A glutamate sits on a strand among aromatic and aliphatic side chains, a charged group in a largely nonpolar neighbourhood. It belongs to the target, a SnoaL-like domain-containing protein from Actinomycetes, and the binder is a nanobody of 121 residues. Every structure and outcome below is computed, and none is measured.

Target sequence: MTPREIFDRMCAQWLANQPTFTAELLADDVVIETPFAAPGRPTRIDGRQRVLEYTRASRAAFPVRFDDCRTIAVHDTADPDVIVVEYELAGTHTTTGLTATAPFIAVLRTRDGKLAHWREYQHTLAIAQAVGRP

Starting nanobody: QVQLVESGGGLVQAGGSLRLSCTASGYTGPFYLMAWYRQAPGKERELVAAIDLGGDTKYADSVKGRFTISRDNTKNTVSLQMDSLKPEDTAVYYCNAFNFGSSFGFFDDFWGQGTQVTVSS

Predicted starting complex, target first:
Amino acid sequence: MTPREIFDRMCAQWLANQPTFTAELLADDVVIETPFAAPGRPTRIDGRQRVLEYTRASRAAFPVRFDDCRTIAVHDTADPDVIVVEYELAGTHTTTGLTATAPFIAVLRTRDGKLAHWREYQHTLAIAQAVGRP
Amino acid sequence: QVQLVESGGGLVQAGGSLRLSCTASGYTGPFYLMAWYRQAPGKERELVAAIDLGGDTKYADSVKGRFTISRDNTKNTVSLQMDSLKPEDTAVYYCNAFNFGSSFGFFDDFWGQGTQVTVSS
């Protein structure tokens, strides 16, 4: 699978409200990173088994239903195994019914047709800035 | 350590008013969603009111027109103005703050310890 095809599969999982990653998608030594994670959350998860366990448990407990995935841009790099994606996820908080859209940037690396590295940035300040805009 | 601290609970006569307040500390950004829930003895916890960063609100049908939720995003504070109180509003009221943490289902969901509201007839 190409980096773009892997991203398309992840979008399909979000829209199906399924765990983002399937075992077949991941390299054995996959790394998932969230450098902007809130305090007390891991910023890095190493290995297919750990990634599957953690993200499946998190998705099962997650009180948000994704309604839309909008790709803003996909940037090819000089390395054909690496892309940068800009995207938005729209979702509904299941208890309150309130909706929101969250923007993301992620760096996606493949190896041998599998996801080897996913580094995702969610701009928490962008959520805060929505308050101050007329 | 993120902490939510509620205040403003107490005993009030039916038809009276109370204002609940909750402040989050130990968190550097505003929460996407802040809410009040309540639980009466022997009942399940229920949503009372919620407010997002943009000021959009949701209310339980039983409190519409009587309760008003508001937030101060600069202080990470959420408030609940409760007017025209009824004995059925008697419950422990819990502050809740929620943030969306990742596309893979990471999230922050923090709860206060609760504050008692008692409405006498």
């Amino acid at each position: 699978m190409t980096p773009r095809e892997i991203f398309d599969r992840m979008c399909a999982q979000w829209l199906a409200n399924q765990p983002t990653f399937t075992a077949e998608l991941l390299a054995d030594d996959v790394v998932i990173e969230t450098p902007f994670a809130a305090p007390g959350r891991p910023t890095r998860i190493d290995g297919r088994q750990r990634v599957l366990e953690y993200t499946r448990a998190s998705r099962a407990a997650f009180p948000v239903r994704f309604d839309d995935c909008r790709t803003i841009a996909v940037h090819d790099t000089a390395d054909p195994d690496v892309i940068v994606v800009e995207y938005e996820l729209a979702g509904t908080h299941t208890t309150t019914g309130l909706t929101a859209t969250a923007p993301f940037i992620a760096v996606l690396r493949t190896r041998d047709g599998k996801l080897a590295h996913w580094r995702e940035y969610q701009h928490t300040l962008a959520i805060a800035q929505a308050v101050g805009r007329p | 350590q993120v902490q939510l601290v509620e205040s403003g609970g107490g005993l009030v006569q039916a038809g009276g008013s109370l204002r609940l307040s909750c402040t989050a500390s130990g968190y550097t950004g505003p929460f996407y969603l802040m809410a009040w829930y309540r639980q009466a003895p022997g009942k399940e916890r229920e949503l009372v009111a919620a407010i997002d960063l943009g000021g959009d609100t949701k209310y339980a049908d039983s409190v519409k027109g009587r309760f008003t939720i508001s937030r101060d995003n600069t202080k990470n504070t959420v408030s609940l103005q409760m007017d025209s109180l009824k004995p059925e509003d008697t419950a422990v009221y819990y502050c809740n703050a929620f943030n969306f943490g990742s596309s893979f289902g990471f999230f922050d969901d923090f709860w206060g310890q609760g504050t008692q509201v008692t409405v006498s007839s």

Numbering runs sequentially along each chain and follows no antibody scheme. The nanobody's CDR3 reaches the glutamate, target Glu120, while CDR1, CDR2 and part of the framework meet the target stretch from His93 to Ala100. Each candidate carries substitutions in the nanobody and is compared with the incumbent, the best design so far.

## Candidate 1: p.Tyr32Met + p.Ser102Gly

In CDR1, Tyr32 rests on target Ala100 and hydrogen-bonds to the backbone of Thr99. In CDR3, Ser102 only grazes the target around Glu120 and Gln122. The model predicts essentially unaltered binding for the pair, and the starting design remains the incumbent.

Met32 gives up the hydrogen bond and lies against target Ala102, while the Gly102 backbone bonds to target Gln122. Binder Phe100 gains target Ala100 and Thr101, but binder Leu33 loses target Thr96. These gains and losses may cancel.

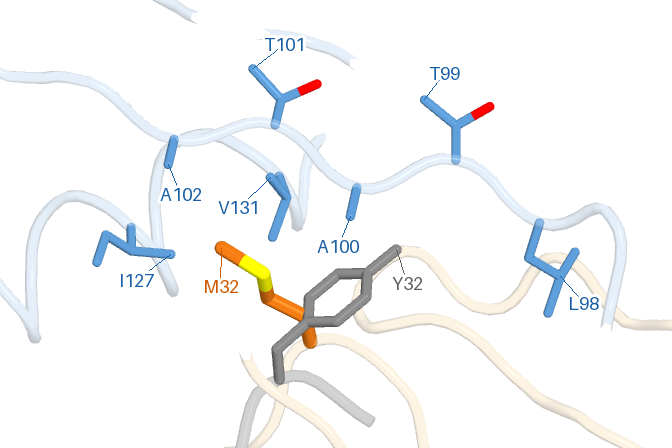
The p.Tyr32Met substitution beside target Thr99, Ala100 and Ala102, with the old side chain gray, the new one orange and target residues blue. Here and below, any dashes link polar atoms that lie close in one sampled model; the text counts only contacts that most of the models share.

## Candidate 2: p.Lys58Asn

Lys58, in CDR2, leans against target Leu98. Introducing asparagine is expected to leave binding intact, and the incumbent stands.

Asn58 keeps that contact and hydrogen-bonds to the backbone of target Thr96, although binder Leu33 no longer meets that threonine. The lysine's charge appears dispensable.

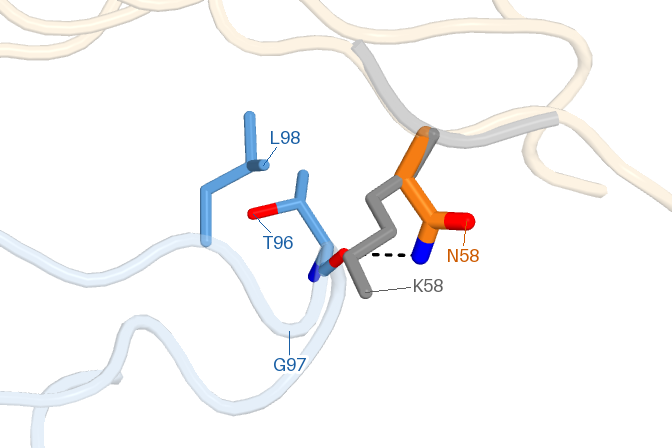
Position 58 in p.Lys58Asn, with target Thr96, Gly97 and Leu98.

## Candidate 3: p.Asp56Glu

Asp56, also in CDR2, makes only marginal contact with target Leu98. The computed consequence for complex formation is no real difference, so the substitution is not kept.

Glu56 is equally peripheral. An extra methylene preserves the charge and evidently brings no new partner within reach.

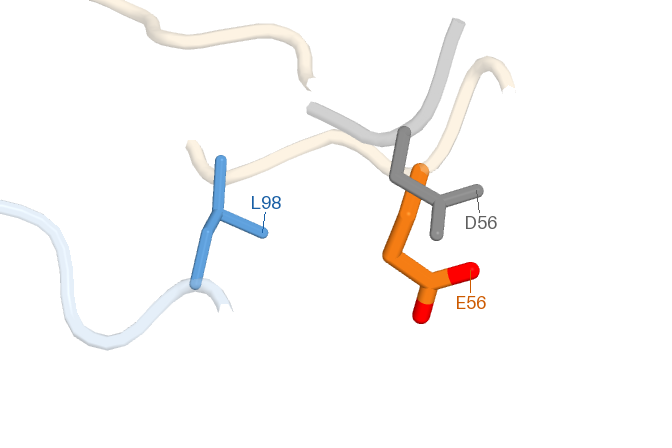
The p.Asp56Glu substitution near target Leu98.

## Candidate 4: p.Phe100Trp

The ring of CDR3 Phe100 nestles among target Phe62, Phe66, Ala102 and Phe104, and its backbone bonds to Gln122. Modelled binding is about the same with tryptophan, and the incumbent is retained.

Trp100 reaches target Leu89 but loses target Phe104 and the Gln122 bond, and binder Tyr32 loses its bond to target Thr99. This hydrophobic pocket seems to accommodate a larger ring without rewarding it.

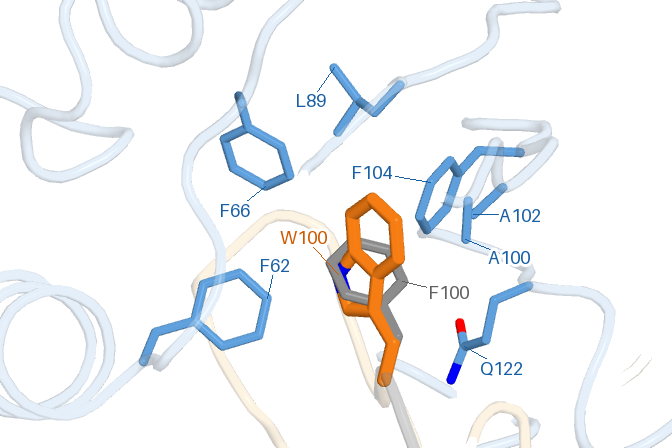
The p.Phe100Trp substitution among target Phe62, Phe66, Leu89, Ala102 and Phe104.

## Candidate 5: p.Gly105Pro

Gly105, in CDR3, brushes target Ser58, Arg59 and Phe62. Introducing proline is predicted to lower binding sharply, and the candidate is discarded.

Pro105 meets target Ser58, but the whole nanobody shifts. New contacts form with target Ala100, Ile127 and Ala128, while binder Ser103 loses its backbone bond to target Trp14, binder Phe100 leaves target Ala102, and binder Lys58 leaves target Leu98. Proline restricts the backbone, so the loop probably needs a conformation that glycine permits.

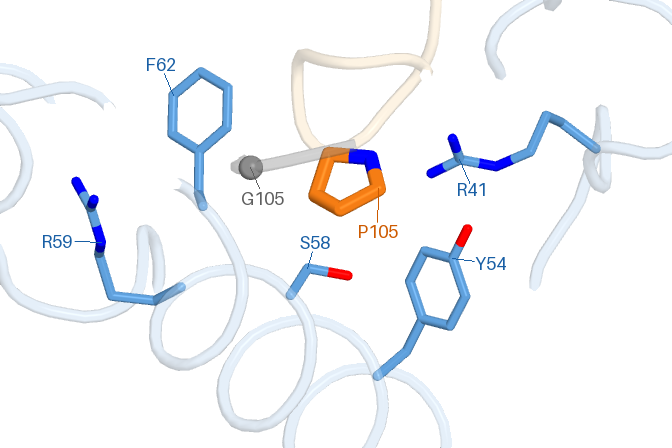
The p.Gly105Pro substitution beside target Ser58, Arg59 and Phe62.

## Candidate 6: p.Ser103Leu

Ser103, in CDR3, lies against target Trp14 and Phe104. Its backbone bonds to Trp14 and Glu120, and its hydroxyl also bonds to Glu120. The computed consequence of leucine is a large loss in complex formation, and the serine stays.

Leu103 adds contacts with target Tyr87 and Leu89, and its backbone now bonds to Thr20 and Glu120. The Trp14 bond and the side-chain bond to Glu120 are gone, and binder Phe106 leaves target Ser58. Covering a carboxylate with a bulky nonpolar group likely costs more than the added packing returns.

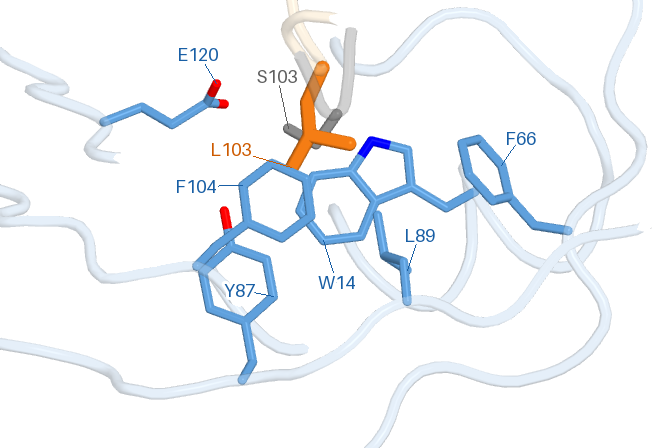
The p.Ser103Leu substitution among target Trp14, Tyr87, Leu89, Phe104 and Glu120.

## Candidate 7: p.Lys58Leu

This substitution returns to the CDR2 lysine that rests on target Leu98. The model predicts impaired binding, so the incumbent is unchanged.

Leu58 touches the same residue, and the contacts do not explain the decline. Since asparagine is tolerated, the position may prefer a polar group.

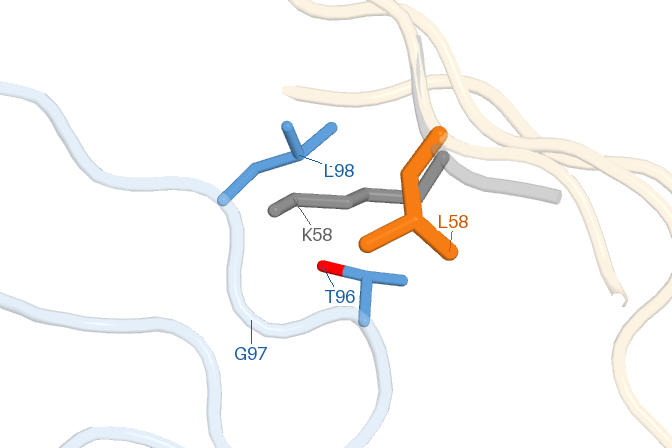
Position 58 in p.Lys58Leu, with target Thr96, Gly97 and Leu98.

## Candidate 8: p.Tyr32Met + p.Phe106Trp

Tyr32 engages target Thr99 and Ala100, while CDR3 Phe106 lies against target Ile45 and Ser58. Introducing both substitutions is expected to raise binding, and this candidate becomes the incumbent.

Met32 again meets target Ala102, and Trp106 takes up different partners: target Thr34, Arg41 and Tyr54. Binder Phe100 gains target Ala100, while binder Leu33 loses target Thr96 and binder Ser103 loses target Phe104. A broad indole plausibly suits the neighbouring arginine and tyrosine, but neither substitution is tested alone, so the gain belongs to the pair.

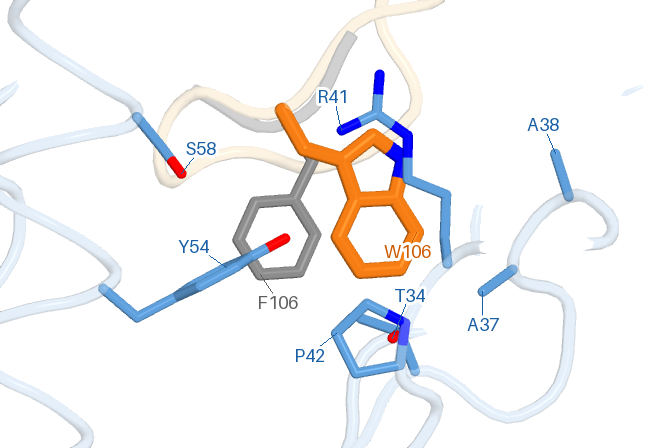
The p.Phe106Trp substitution with target Thr34, Arg41, Tyr54 and Ser58.

## Candidate 9: p.Asp52Asn

Asp52, in CDR2, sits at the fringe of target Leu98 and Thr99. The computed consequence for complex formation is a gain, and asparagine joins the incumbent.

Asn52 settles against Leu98 and hydrogen-bonds to the Thr99 backbone. An amide can donate a hydrogen bond, as a carboxylate cannot, and a neutral group is easier to place beside leucine. Either property could contribute.

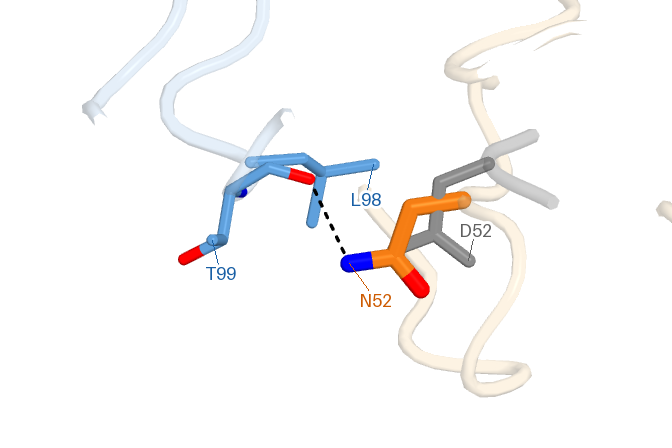
The p.Asp52Asn substitution beside target Leu98 and Thr99.

## Candidate 10: p.Gly101Thr

Gly101, in CDR3, lightly touches target Phe104 and Gln122. The model predicts improved binding, and threonine is carried forward.

Thr101 merely grazes Gln122. Meanwhile, binder Phe104 loses target Tyr54, and binder Asp108 loses its salt bridge to target Arg41. The contacts do not account for the improvement, though a branched residue might steady the loop.

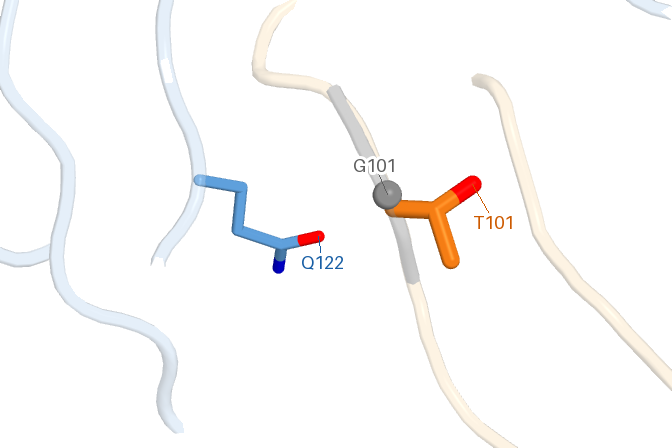
The p.Gly101Thr substitution near target Gln122.

## Candidate 11: p.Phe100Tyr + p.Phe107Ala

Phe100 occupies its hydrophobic pocket, now also touching target Leu89, Ala100 and Thr101. Phe107, further along CDR3, covers target Phe62 and Pro63 and bonds through its backbone to Arg41. Introducing the pair is predicted to lower binding, and neither substitution is adopted.

Tyr100 hydrogen-bonds to the backbone of target Leu89, Ala100 and Ala102, and the salt bridge from binder Asp108 returns. Ala107 keeps target Arg41 and Phe62 but loses Pro63. The smaller nonpolar surface at 107 or the burial of a hydroxyl at 100 could be responsible, and this candidate cannot separate them.

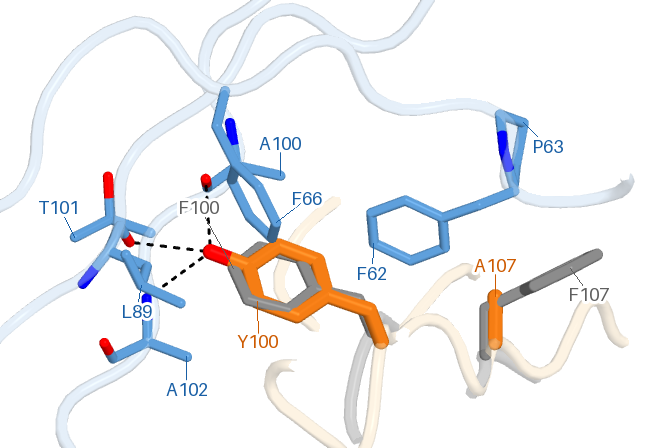
The p.Phe100Tyr + p.Phe107Ala substitutions with target Phe62, Pro63, Phe66, Leu89 and Ala102.

## Candidate 12: p.Phe100Trp + p.Ser103Ala

Phe100 sits against target Phe62, Phe66 and their neighbours, while Ser103 offers its hydroxyl to target Glu120 and its backbone to Trp14, Thr20 and Glu120. The computed consequence is a large loss in complex formation, and the incumbent holds.

Trp100 extends to target Val64 and Ala90 but leaves target Thr101 and Phe104. Ala103 loses the side-chain bond to Glu120 and the backbone bond to Thr20, and a new bond from binder Ser102 to Glu120 brings no rescue. Because tryptophan alone is tolerated in the starting design, the missing hydroxyl is the likelier cause, although the substitutions may interact.

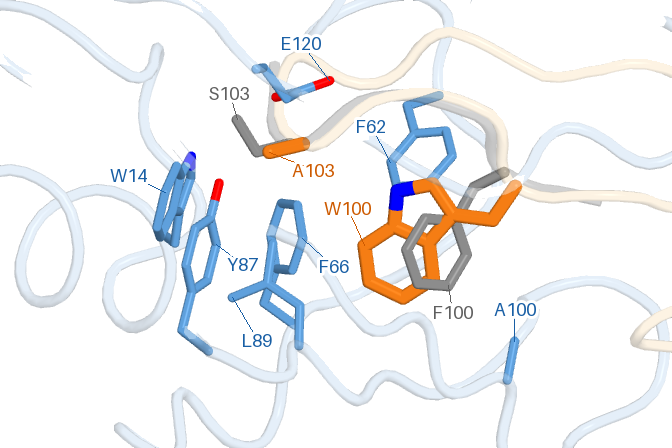
The p.Phe100Trp + p.Ser103Ala substitutions with target Trp14, Phe62, Phe66, Leu89 and Glu120.

## Candidate 13: p.Phe100Asp

Here aspartate replaces the ring that touches target Phe62, Phe66, Leu89 and Phe104. The model predicts severely impaired binding, and phenylalanine is retained.

Asp100 keeps only target Phe62 and the backbone bond to Gln122, and binder Trp106 loses target Ala37. A short, charged side chain probably leaves the pocket underfilled while paying to shed its water.

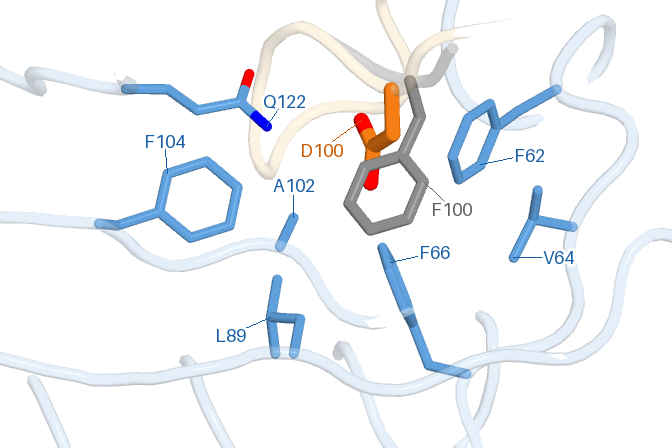
The p.Phe100Asp substitution among target Phe62, Phe66, Leu89, Phe104 and Gln122.

## Candidate 14: p.Ser103Thr

The serine being replaced hydrogen-bonds to target Trp14, Thr20 and Glu120. Introducing threonine is expected to leave binding intact, without displacing the incumbent.

Thr103 preserves all these bonds and adds contacts with target Tyr87, Leu89 and Phe104. Set beside the leucine and alanine candidates, this suggests that the hydroxyl matters more than additional packing.

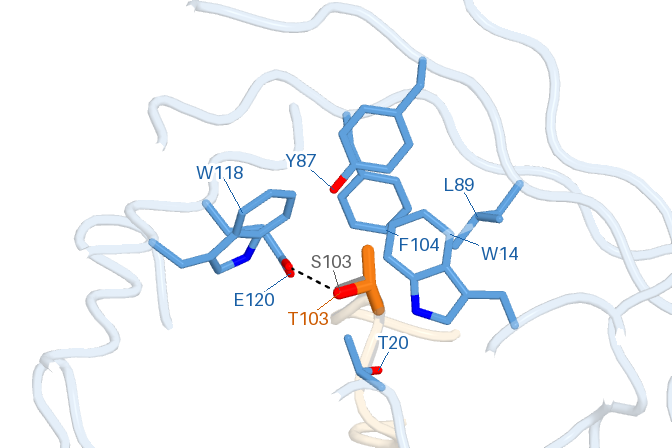
The p.Ser103Thr substitution among target Trp14, Thr20, Tyr87, Leu89 and Glu120.

## Candidate 15: p.Lys58Thr

Lys58 still rests on target Leu98. The computed consequence of threonine for complex formation is no appreciable difference, and lysine remains.

Thr58 touches both target Thr96 and Leu98. Binder Ser103 regains target Phe104, while binder Trp106 loses target Ala37. The result fits a position that accepts varied polar side chains.

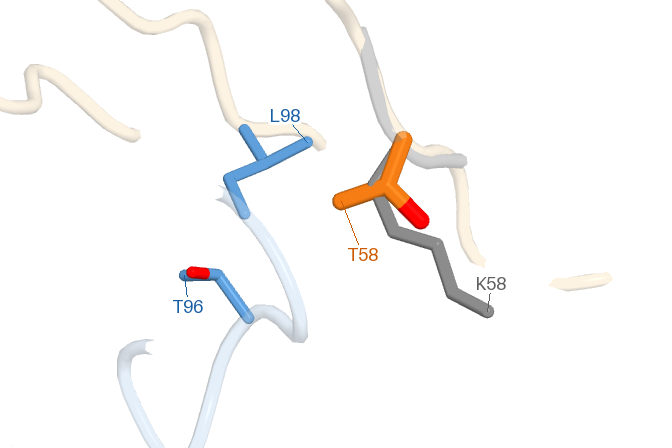
Position 58 in p.Lys58Thr, with target Thr96 and Leu98.

## The resulting design and its target

The best design overall is candidate 10, carrying p.Tyr32Met + p.Asp52Asn + p.Gly101Thr + p.Phe106Trp. It is predicted to bind far better than the starting nanobody, and its interface is modelled with confidence.

Final nanobody: QVQLVESGGGLVQAGGSLRLSCTASGYTGPFMLMAWYRQAPGKERELVAAINLGGDTKYADSVKGRFTISRDNTKNTVSLQMDSLKPEDTAVYYCNAFNFTSSFGWFDDFWGQGTQVTVSS

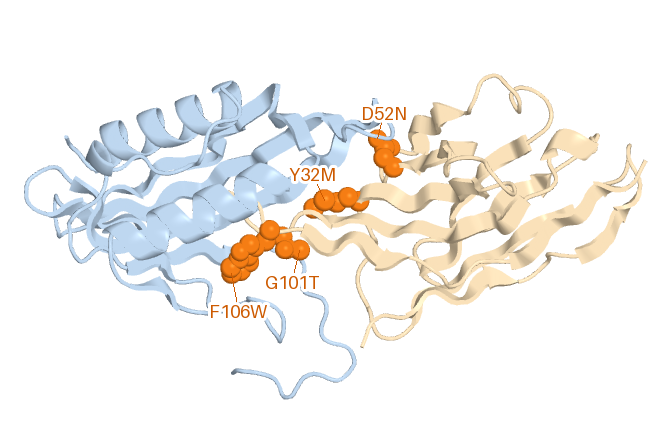
The whole final complex, with the target pale blue, the binder pale orange and the side chains that differ from the start shown as orange spheres.

The predictions favor an interface carried chiefly by CDR3. Binder position 100 wants an aromatic ring for the pocket of target Phe62, Phe66 and Leu89, and phenylalanine suffices. Position 103 wants a small hydroxyl-bearing residue, serine or threonine, facing target Glu120. Threonine is preferred to glycine at 101, and tryptophan at 106, beside target Arg41 and Tyr54, is favored in combination with methionine at 32. Along target Leu98 and Thr99, the preference is for a neutral amide at binder position 52 and a polar side chain at 58.

The predictions argue against aspartate at 100, loss of the hydroxyl at 103, proline at 105, leucine at 58, and tyrosine at 100 combined with alanine at 107. On this target, matching each side chain to the polarity of its surroundings appears to matter more than accumulating contacts.